# Mutating a minibinder against a Bacillales CheW-like domain

The target is a CheW-like domain-containing protein from Bacillales.

Target sequence: MENSQKVVVFDSGNEEYAISIETVLSIEKNDTITPIPHLPSFMLGIINVRGELVPVLDFEEILYHRSSEDFEQAKILVLKTNQLSLAIRVKDAKEIIDIEPENLKQVGLVAYSNTTYFTAIAHLEDRLITMVDPAILVNSLDGMKEIQEYMNEVKKEQISI

Starting binder: NRMTPDELFDALDELWAAKPSSLSDEERDELRSAYRRRKRYKKEGNLDEKRQEFEDLYRRLAQ

The two are predicted to dock like this:
Amino acid sequence: MENSQKVVVFDSGNEEYAISIETVLSIEKNDTITPIPHLPSFMLGIINVRGELVPVLDFEEILYHRSSEDFEQAKILVLKTNQLSLAIRVKDAKEIIDIEPENLKQVGLVAYSNTTYFTAIAHLEDRLITMVDPAILVNSLDGMKEIQEYMNEVKKEQISI
Amino acid sequence: NRMTPDELFDALDELWAAKPSSLSDEERDELRSAYRRRKRYKKEGNLDEKRQEFEDLYRRLAQ
């Protein structure tokens, strides 16, 4: 038995994307990001979410190889993965919807894509919404090991006596 | 083998997802138009008769 999937819809570039709501811990306003030199260009910095330090990634840079603009309406999606709690900054995030299974089409069955973290396309009337898997994203990005190592060091300092 | 309309739209979905930066805004609009035409042709019952326009689109975009 297949059930509908509840997702957070967000904008990046001129397109719509979605992430399963079960992996979204919170949606934060685009506010205080502490920049960090010498890490991958798509890492904007760190935010503090209820006492936990979380890296913020530039979703537009990951997808389009260009830095996003720091729009006031931009949102930070805080995500849970097995490897790392992380956040992505997106152009806007204003909608939570249910997607019926008949409207989802699995993708990534062809081995020629370097966007393996796109898992399906939802076909909703005139909307094409691309589903993103954050765990696959974390596993597929060059530089995530360096980010994880940095976050481990920062968290050691946070806990130190 | 000759692709069915369903197989062509499976392949167009893969192109849509393959690289966000590799399709221009105009090419993405062409794909949206194709999905709208697919819906219309299904309702009219002539999707199979129209398959060639989708194969031509796929071949051009897949280059």

All structures and binding outcomes here come from computational prediction, not from measurement.

## The middle of helix 1

The first mutant changes binder aspartate 13 to tyrosine and tryptophan 16 to leucine. In the starting design, our initial baseline, Asp13 rests against target Ile121 and hydrogen bonds to His123. Trp16 lies across target Glu15, Ile121 and Leu128 and hydrogen bonds to Thr130. The pair ranks far worse, and the binder cannot be placed reliably. Leucine lacks both the broad face and the NH of an indole, which may matter, but either mutation could be responsible.

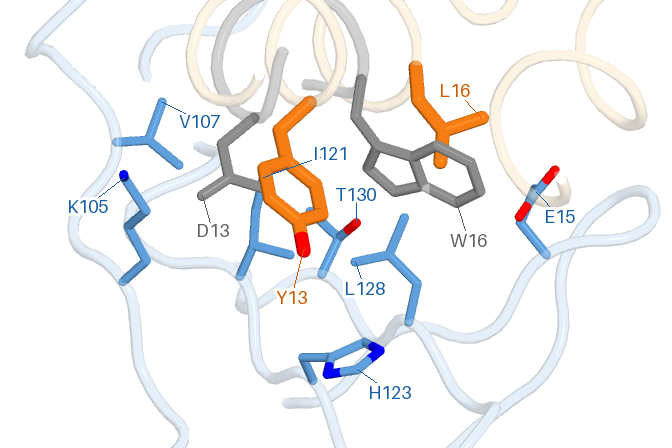
Aspartate 13 to tyrosine and tryptophan 16 to leucine, with old side chains gray, new ones orange, and target residues including Glu15, Ile121, His123 and Thr130 blue. In every panel, a dashed line is a polar contact in that particular model; the description keeps to bonds found in a majority of the models.

Next come tryptophan 16 to valine and alanine 17 to phenylalanine. Next door to Trp16 and its patch, binder Ala17 touches target Val107 and Phe118 while its backbone bonds to Thr115. This is expected to reduce affinity sharply. No dependable pose emerges; valine may leave a gap, phenylalanine may crowd its neighbors, or both.

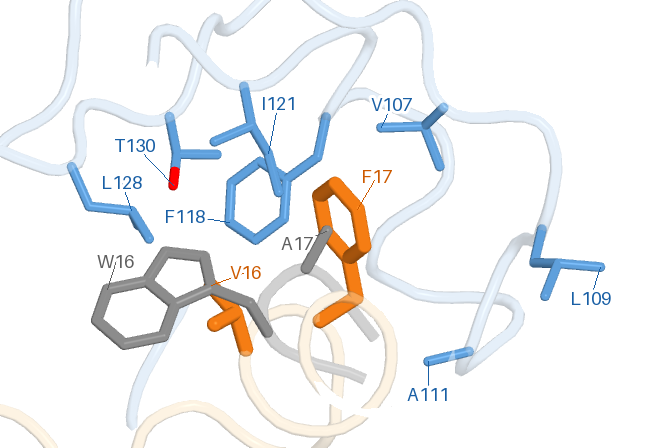
Tryptophan 16 to valine and alanine 17 to phenylalanine, near target Val107, Phe118, Ile121 and Thr130.

Changing aspartate 13 to phenylalanine alone replaces the side chain that meets target Ile121 and His123. The mutant ranks far worse, with its docking left uncertain. A phenyl ring cannot supply the hydrogen bond to His123, so losing that bond is a plausible cause.

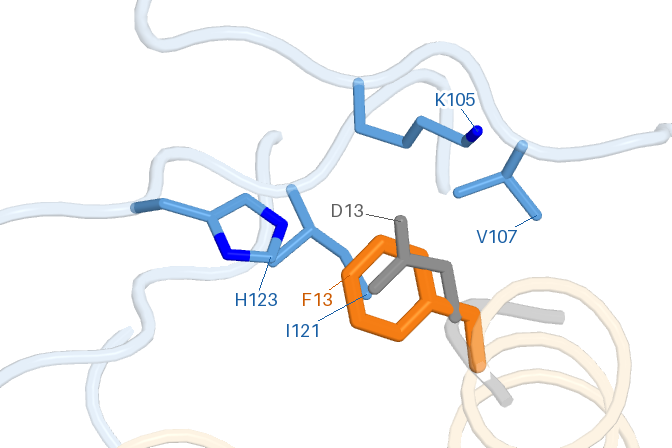
Aspartate 13 to phenylalanine, with target Lys105, Val107, Ile121 and His123.

## The aromatic ring on helix 2

Binder Tyr35 leans on target His123 and Leu128. Mutating tyrosine 35 to phenylalanine is expected to enhance affinity, and this becomes the baseline. The ring keeps both partners, while binder Asp10 and Asp13 gain packing against target Lys105. Only a hydroxyl is removed, and it had no hydrogen bond to the target, so the gain may come from no longer holding a polar group beside a leucine.

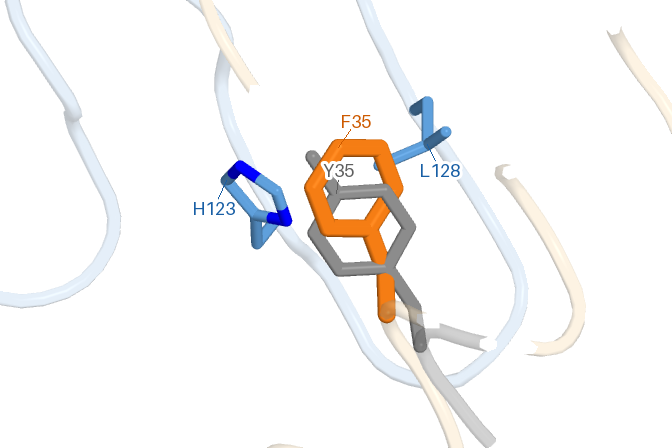
Tyrosine 35 to phenylalanine, beside target His123 and Leu128.

## Along helix 1 to its C-terminal end

Three mutations arrive together: tryptophan 16 to tyrosine, lysine 19 to tyrosine and proline 20 to lysine. In the baseline, Trp16 still bonds to target Thr130, Lys19 touches target Asn114 and Thr115, and Pro20 nestles against target Leu63, Tyr64 and Phe118. The combination ranks far worse.

Tyr16 retains target Ile121 and Leu128 but bonds to Glu15 instead of Thr130, and Tyr19 finds no lasting partner. Lys20 reaches target Tyr17, Phe118 and Thr130 and forms a salt bridge with Glu15. Despite some new packing elsewhere, binder Asp13 loses target Ile121, and Ala17 loses its bond to target Thr115. Helix 1 seems to sit less well, though no single mutation can be blamed.

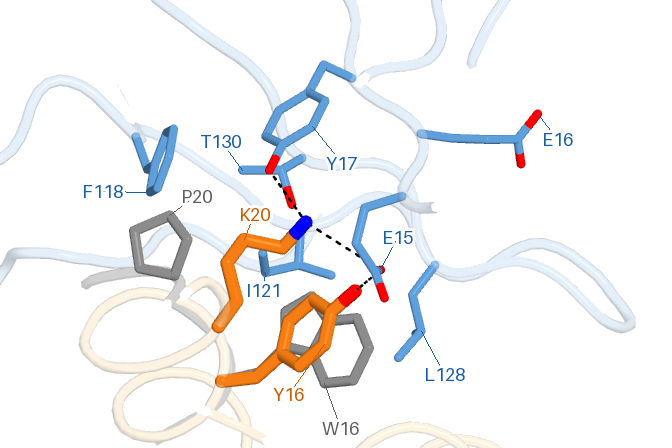
Tryptophan 16 to tyrosine and proline 20 to lysine, with target Glu15, Tyr17, Phe118 and Thr130 among those drawn.

Tryptophan 16 to serine changes only the residue spanning target Glu15, Ile121, Leu128 and Thr130. A large drop in affinity is predicted. Serine merely grazes Ile121, and new contacts from other binder residues to target Tyr112, Asp126 and Leu128 do not compensate. This isolates Trp16 as important, probably because it covers hydrophobic surface and donates a hydrogen bond at once.

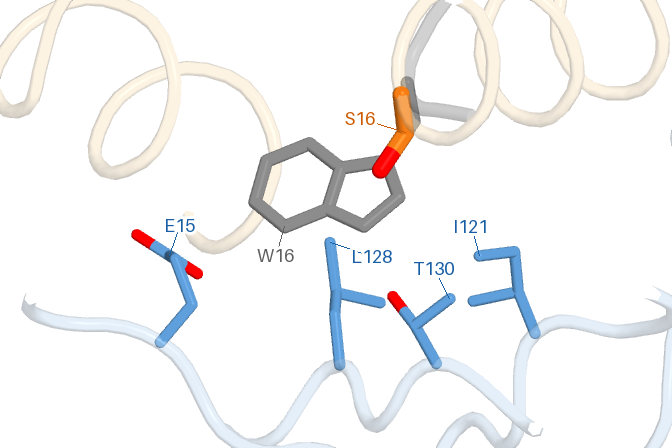
Tryptophan 16 to serine, facing target Glu15, Ile121, Leu128 and Thr130.

Another mutant combines aspartate 13 to tyrosine with proline 20 to leucine. Asp13 currently contacts target Lys105, Ile121 and His123, and Pro20 contacts target Leu63, Tyr64 and Phe118. It ranks better, and both mutations join Phe35 in the baseline.

Tyr13 lies against all three of aspartate's partners and still hydrogen bonds to His123, which phenylalanine could not do. Leu20 moves onto target Tyr17 and Thr130, while binder Ser21 takes over target Leu63 and Tyr64. Binder Glu14 lets go of target Val110. Wider coverage at the helix end may explain the gain, but the mutations are not separated. Since tyrosine is acceptable here, losing Trp16 looks the likelier problem in the first mutant.

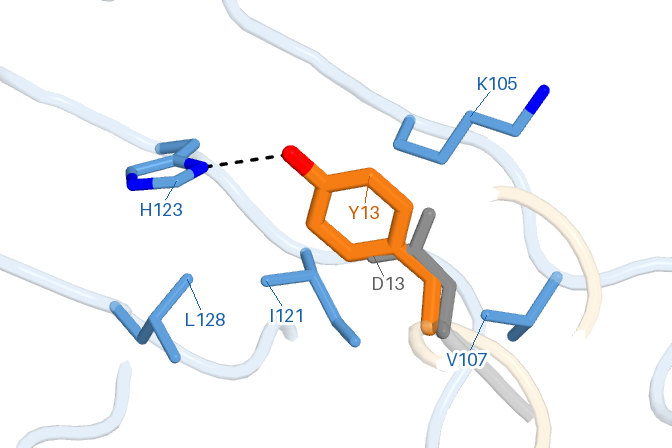
Aspartate 13 to tyrosine, near target Lys105, Ile121 and His123.

## Flanking positions on both helices

Now take glutamate 14 to phenylalanine, arginine 28 to histidine and arginine 36 to asparagine. Glu14 touches target Val107 and bonds to the Gly108 backbone, Arg28 forms a salt bridge with target Glu15, and Arg36 just brushes target Asp126. Together they are expected to reduce affinity greatly, and no trustworthy complex results. Losing the backbone bond, the salt bridge or both could account for that.

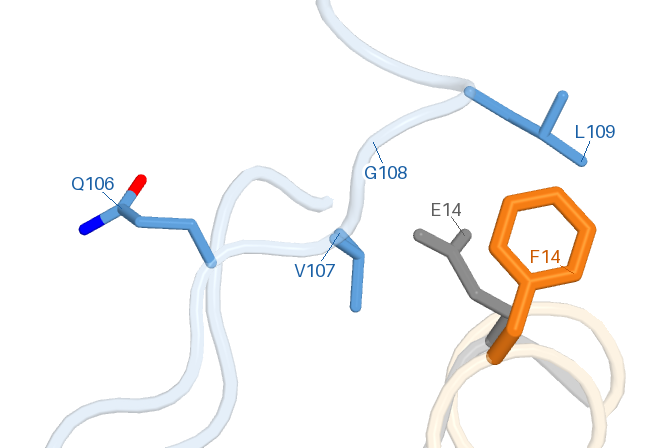
Glutamate 14 to phenylalanine, overlaid on the baseline pose beside target Gln106, Val107, Gly108 and Leu109.

Alanine 17 to valine with arginine 32 to serine alters a small contact with target Val107 and the other salt bridge to Glu15, respectively. This ranks far worse and leaves the binding mode unresolved. Branched valine is a poorer helix former and may not fit, while serine cannot replace arginine's charge or reach.

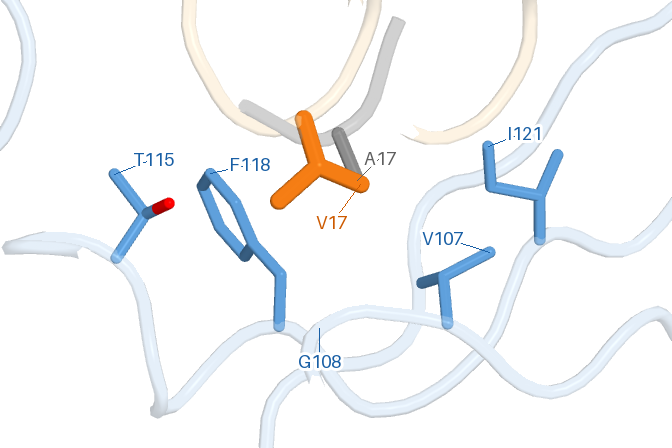
Alanine 17 to valine, with target Val107, Thr115 and Phe118 nearby.

The next mutant carries glutamate 14 to histidine, leucine 20 to glutamine and phenylalanine 35 to tyrosine. On the target, Glu14 meets Val107 and Gly108, Leu20 meets Tyr17 and Thr130, and Phe35 meets His123 and Leu128. Predicted affinity falls steeply, and there are no reliable contacts to inspect. Two nonpolar contacts become more polar, which may hurt, but histidine could contribute too.

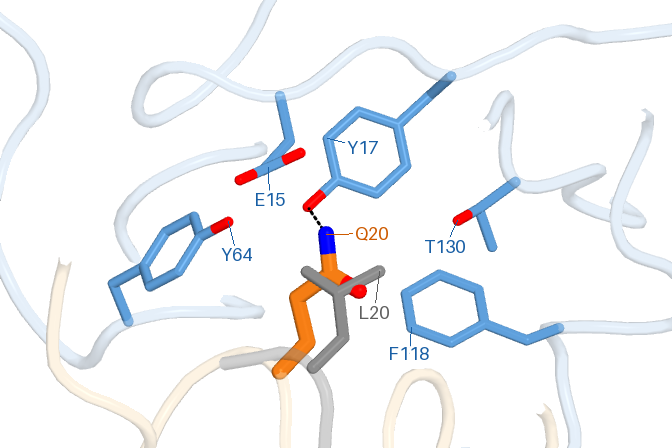
Leucine 20 to glutamine, among target Glu15, Tyr17, Tyr64, Phe118 and Thr130.

What about phenylalanine 9 to histidine, at a helix 1 position with no persistent target contact? It ranks far worse, with no convincing placement. Interface contacts do not explain this; Phe9 may support the binder's own fold.

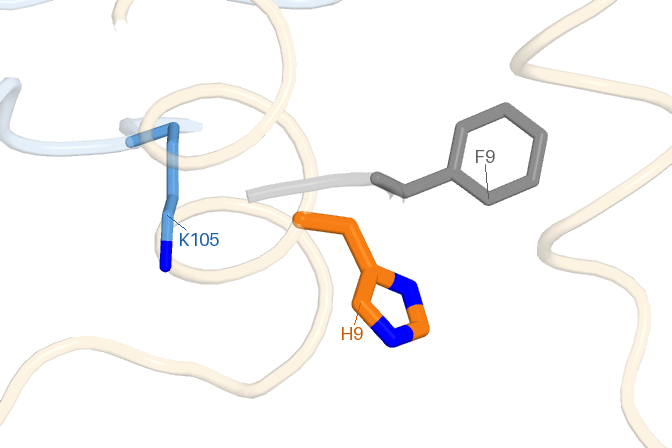
Phenylalanine 9 to histidine, superimposed on the baseline pose with target Lys105.

Tyrosine 13 to methionine comes paired with arginine 32 to asparagine. Tyr13 covers target Lys105 and Ile121 and bonds to His123, while Arg32 pairs with target Glu15. The changes are expected to reduce affinity substantially. The pose is uncertain, but methionine is a poor hydrogen bonding partner and asparagine is neutral, so both polar links are probably lost.

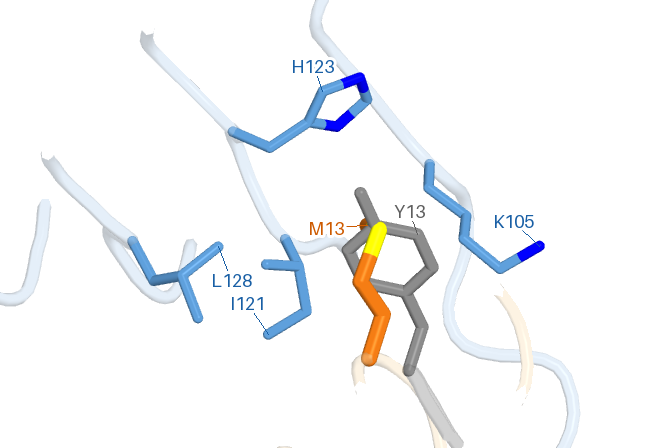
Tyrosine 13 to methionine, with target Lys105, Ile121, His123 and Leu128.

Glutamate 14 to phenylalanine appears again, now with leucine 20 to glutamate. The old residues hold the target's Gly108 backbone and its Tyr17 and Thr130 side chains, respectively. This mutant ranks far worse and yields no credible complex. Phenylalanine's side chain cannot bond to that backbone, and a charge at binder position 20 may be poorly suited to aromatic surroundings close to target Glu15.

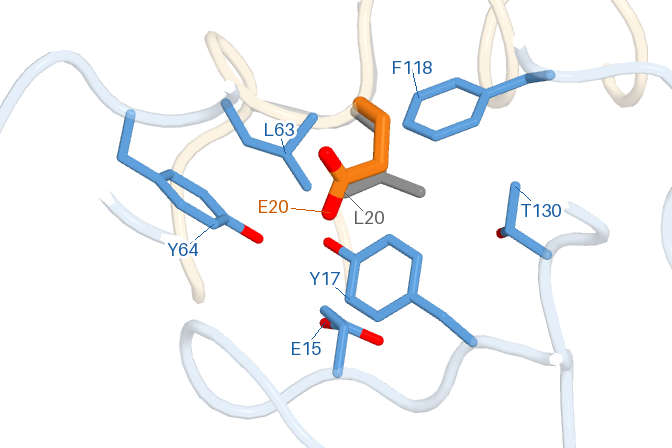
Leucine 20 to glutamate, laid onto the baseline pose near target Glu15, Tyr17, Phe118 and Thr130.

Consider tyrosine 13 to aspartate, glutamate 14 to glutamine and serine 21 to proline. Tyr13 bonds to target His123 and Glu14 to target Gly108, while Ser21 touches target Leu63 and Tyr64 and bonds to the Leu63 backbone. The trio is expected to enhance affinity and is carried into the baseline.

The restored Asp13 keeps the His123 bond, and Gln14 keeps the Gly108 bond, suggesting that position 14 needs no charge. Pro21 gives up serine's hydrogen bond but contacts target Leu63, Tyr64, Thr115 and Phe118, the patch Pro20 occupied at the start. New hydrogen bonds also join the binder's Ala18 backbone to target Thr115, and Arg28 to the target's Gly13 backbone. Filling adjacent patches with Leu20 and Pro21 is an attractive explanation, though the credit belongs to the whole set.

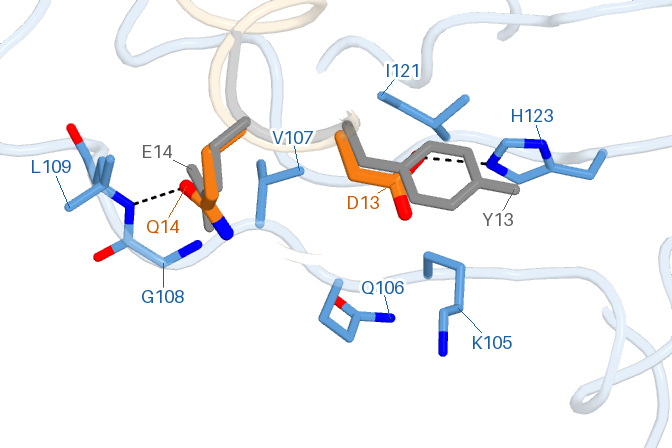
Tyrosine 13 to aspartate and glutamate 14 to glutamine, alongside target Lys105, Gly108, Ile121 and His123.

## Helix 2 contacts and the backbone near target Thr115

Arginine 32 to lysine and lysine 39 to arginine both preserve charge. Arg32 pairs with target Glu15 and now touches Leu128, while Lys39 hardly reaches target Glu125. The mutant ranks about the same, so the baseline stays. Lys32 keeps the salt bridge without the Leu128 contact, and Arg39 settles against Glu125. Binder Gln14, Leu20 and Arg28 give up some contact, at no evident net cost.

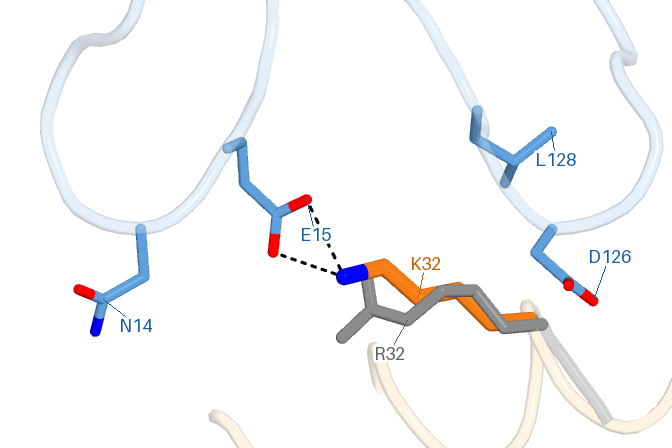
Arginine 32 to lysine in the double mutant, with target Asn14, Glu15, Asp126 and Leu128.

On its own, arginine 32 to lysine affects the same contacts with target Glu15 and Leu128. Predicted affinity is essentially unchanged, and the mutation is not kept. The salt bridge survives, although binder Gln14 and Arg28 lose their bonds to the target backbone and Leu20 parts from target Glu15. Positive charge seems to be the main need at position 32, and those backbone bonds are apparently not indispensable.

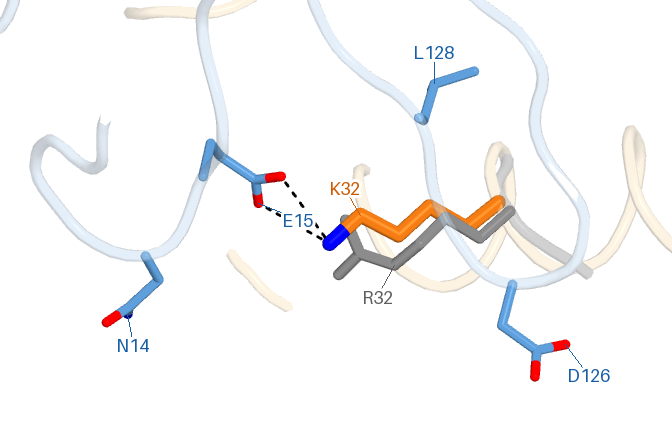
Arginine 32 to lysine alone, with target Asn14, Glu15, Asp126 and Leu128.

Alanine 18 to glutamate is combined with phenylalanine 35 to tyrosine. Ala18 bonds through its backbone to target Thr115, and Phe35 rests on target His123 and Leu128. The result ranks worse and is set aside. Both new residues keep those contacts, but binder Asp13, Pro21 and Arg32 lose packing with target Lys105, Leu63 and Leu128, respectively. This agrees with the earlier preference for phenylalanine, although Glu18 may share the blame.

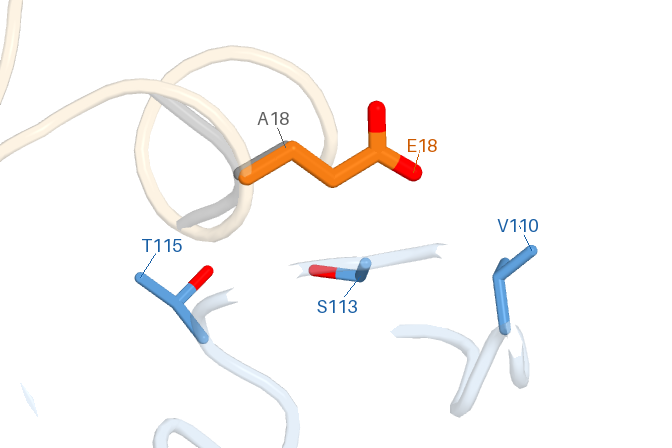
Alanine 18 to glutamate, beside target Val110, Ser113 and Thr115.

## The whole interface

The best design ranks far better than the start and has a confidently predicted interface. It carries glutamate 14 to glutamine, proline 20 to leucine, serine 21 to proline and tyrosine 35 to phenylalanine.

Final binder: NRMTPDELFDALDQLWAAKLPSLSDEERDELRSAFRRRKRYKKEGNLDEKRQEFEDLYRRLAQ

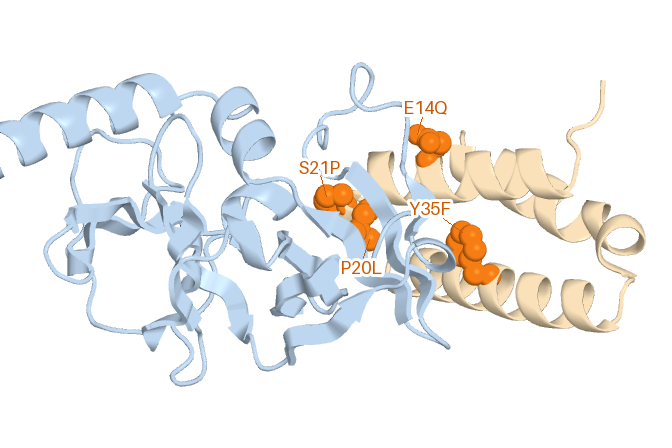
The final complex, with the target pale blue, the binder pale orange and side chains that differ from the start as orange spheres.

The predictions favor a binder centered on Trp16, covering target Ile121 and Leu128 and bonding to Thr130. Nonpolar side chains extend that contact: Leu20 on target Tyr17 and Phe118, Pro21 on target Leu63 and Tyr64, and Phe35 on target His123 and Leu128. Around them, the favored designs offer target His123 a hydrogen bond from aspartate or tyrosine at position 13, place glutamine or glutamate at 14 beside target Gly108, and meet target Glu15 with Arg28 and either arginine or lysine at 32.

Single mutations argue against serine at binder position 16, phenylalanine at 13, tyrosine at 35 and histidine at 9. With less certainty, because the evidence comes from combined mutations, the predictions also favor keeping alanine at 17 and 18 and avoiding aromatic rings at 14, polar or charged residues at 20, and any loss of the positive charges facing target Glu15.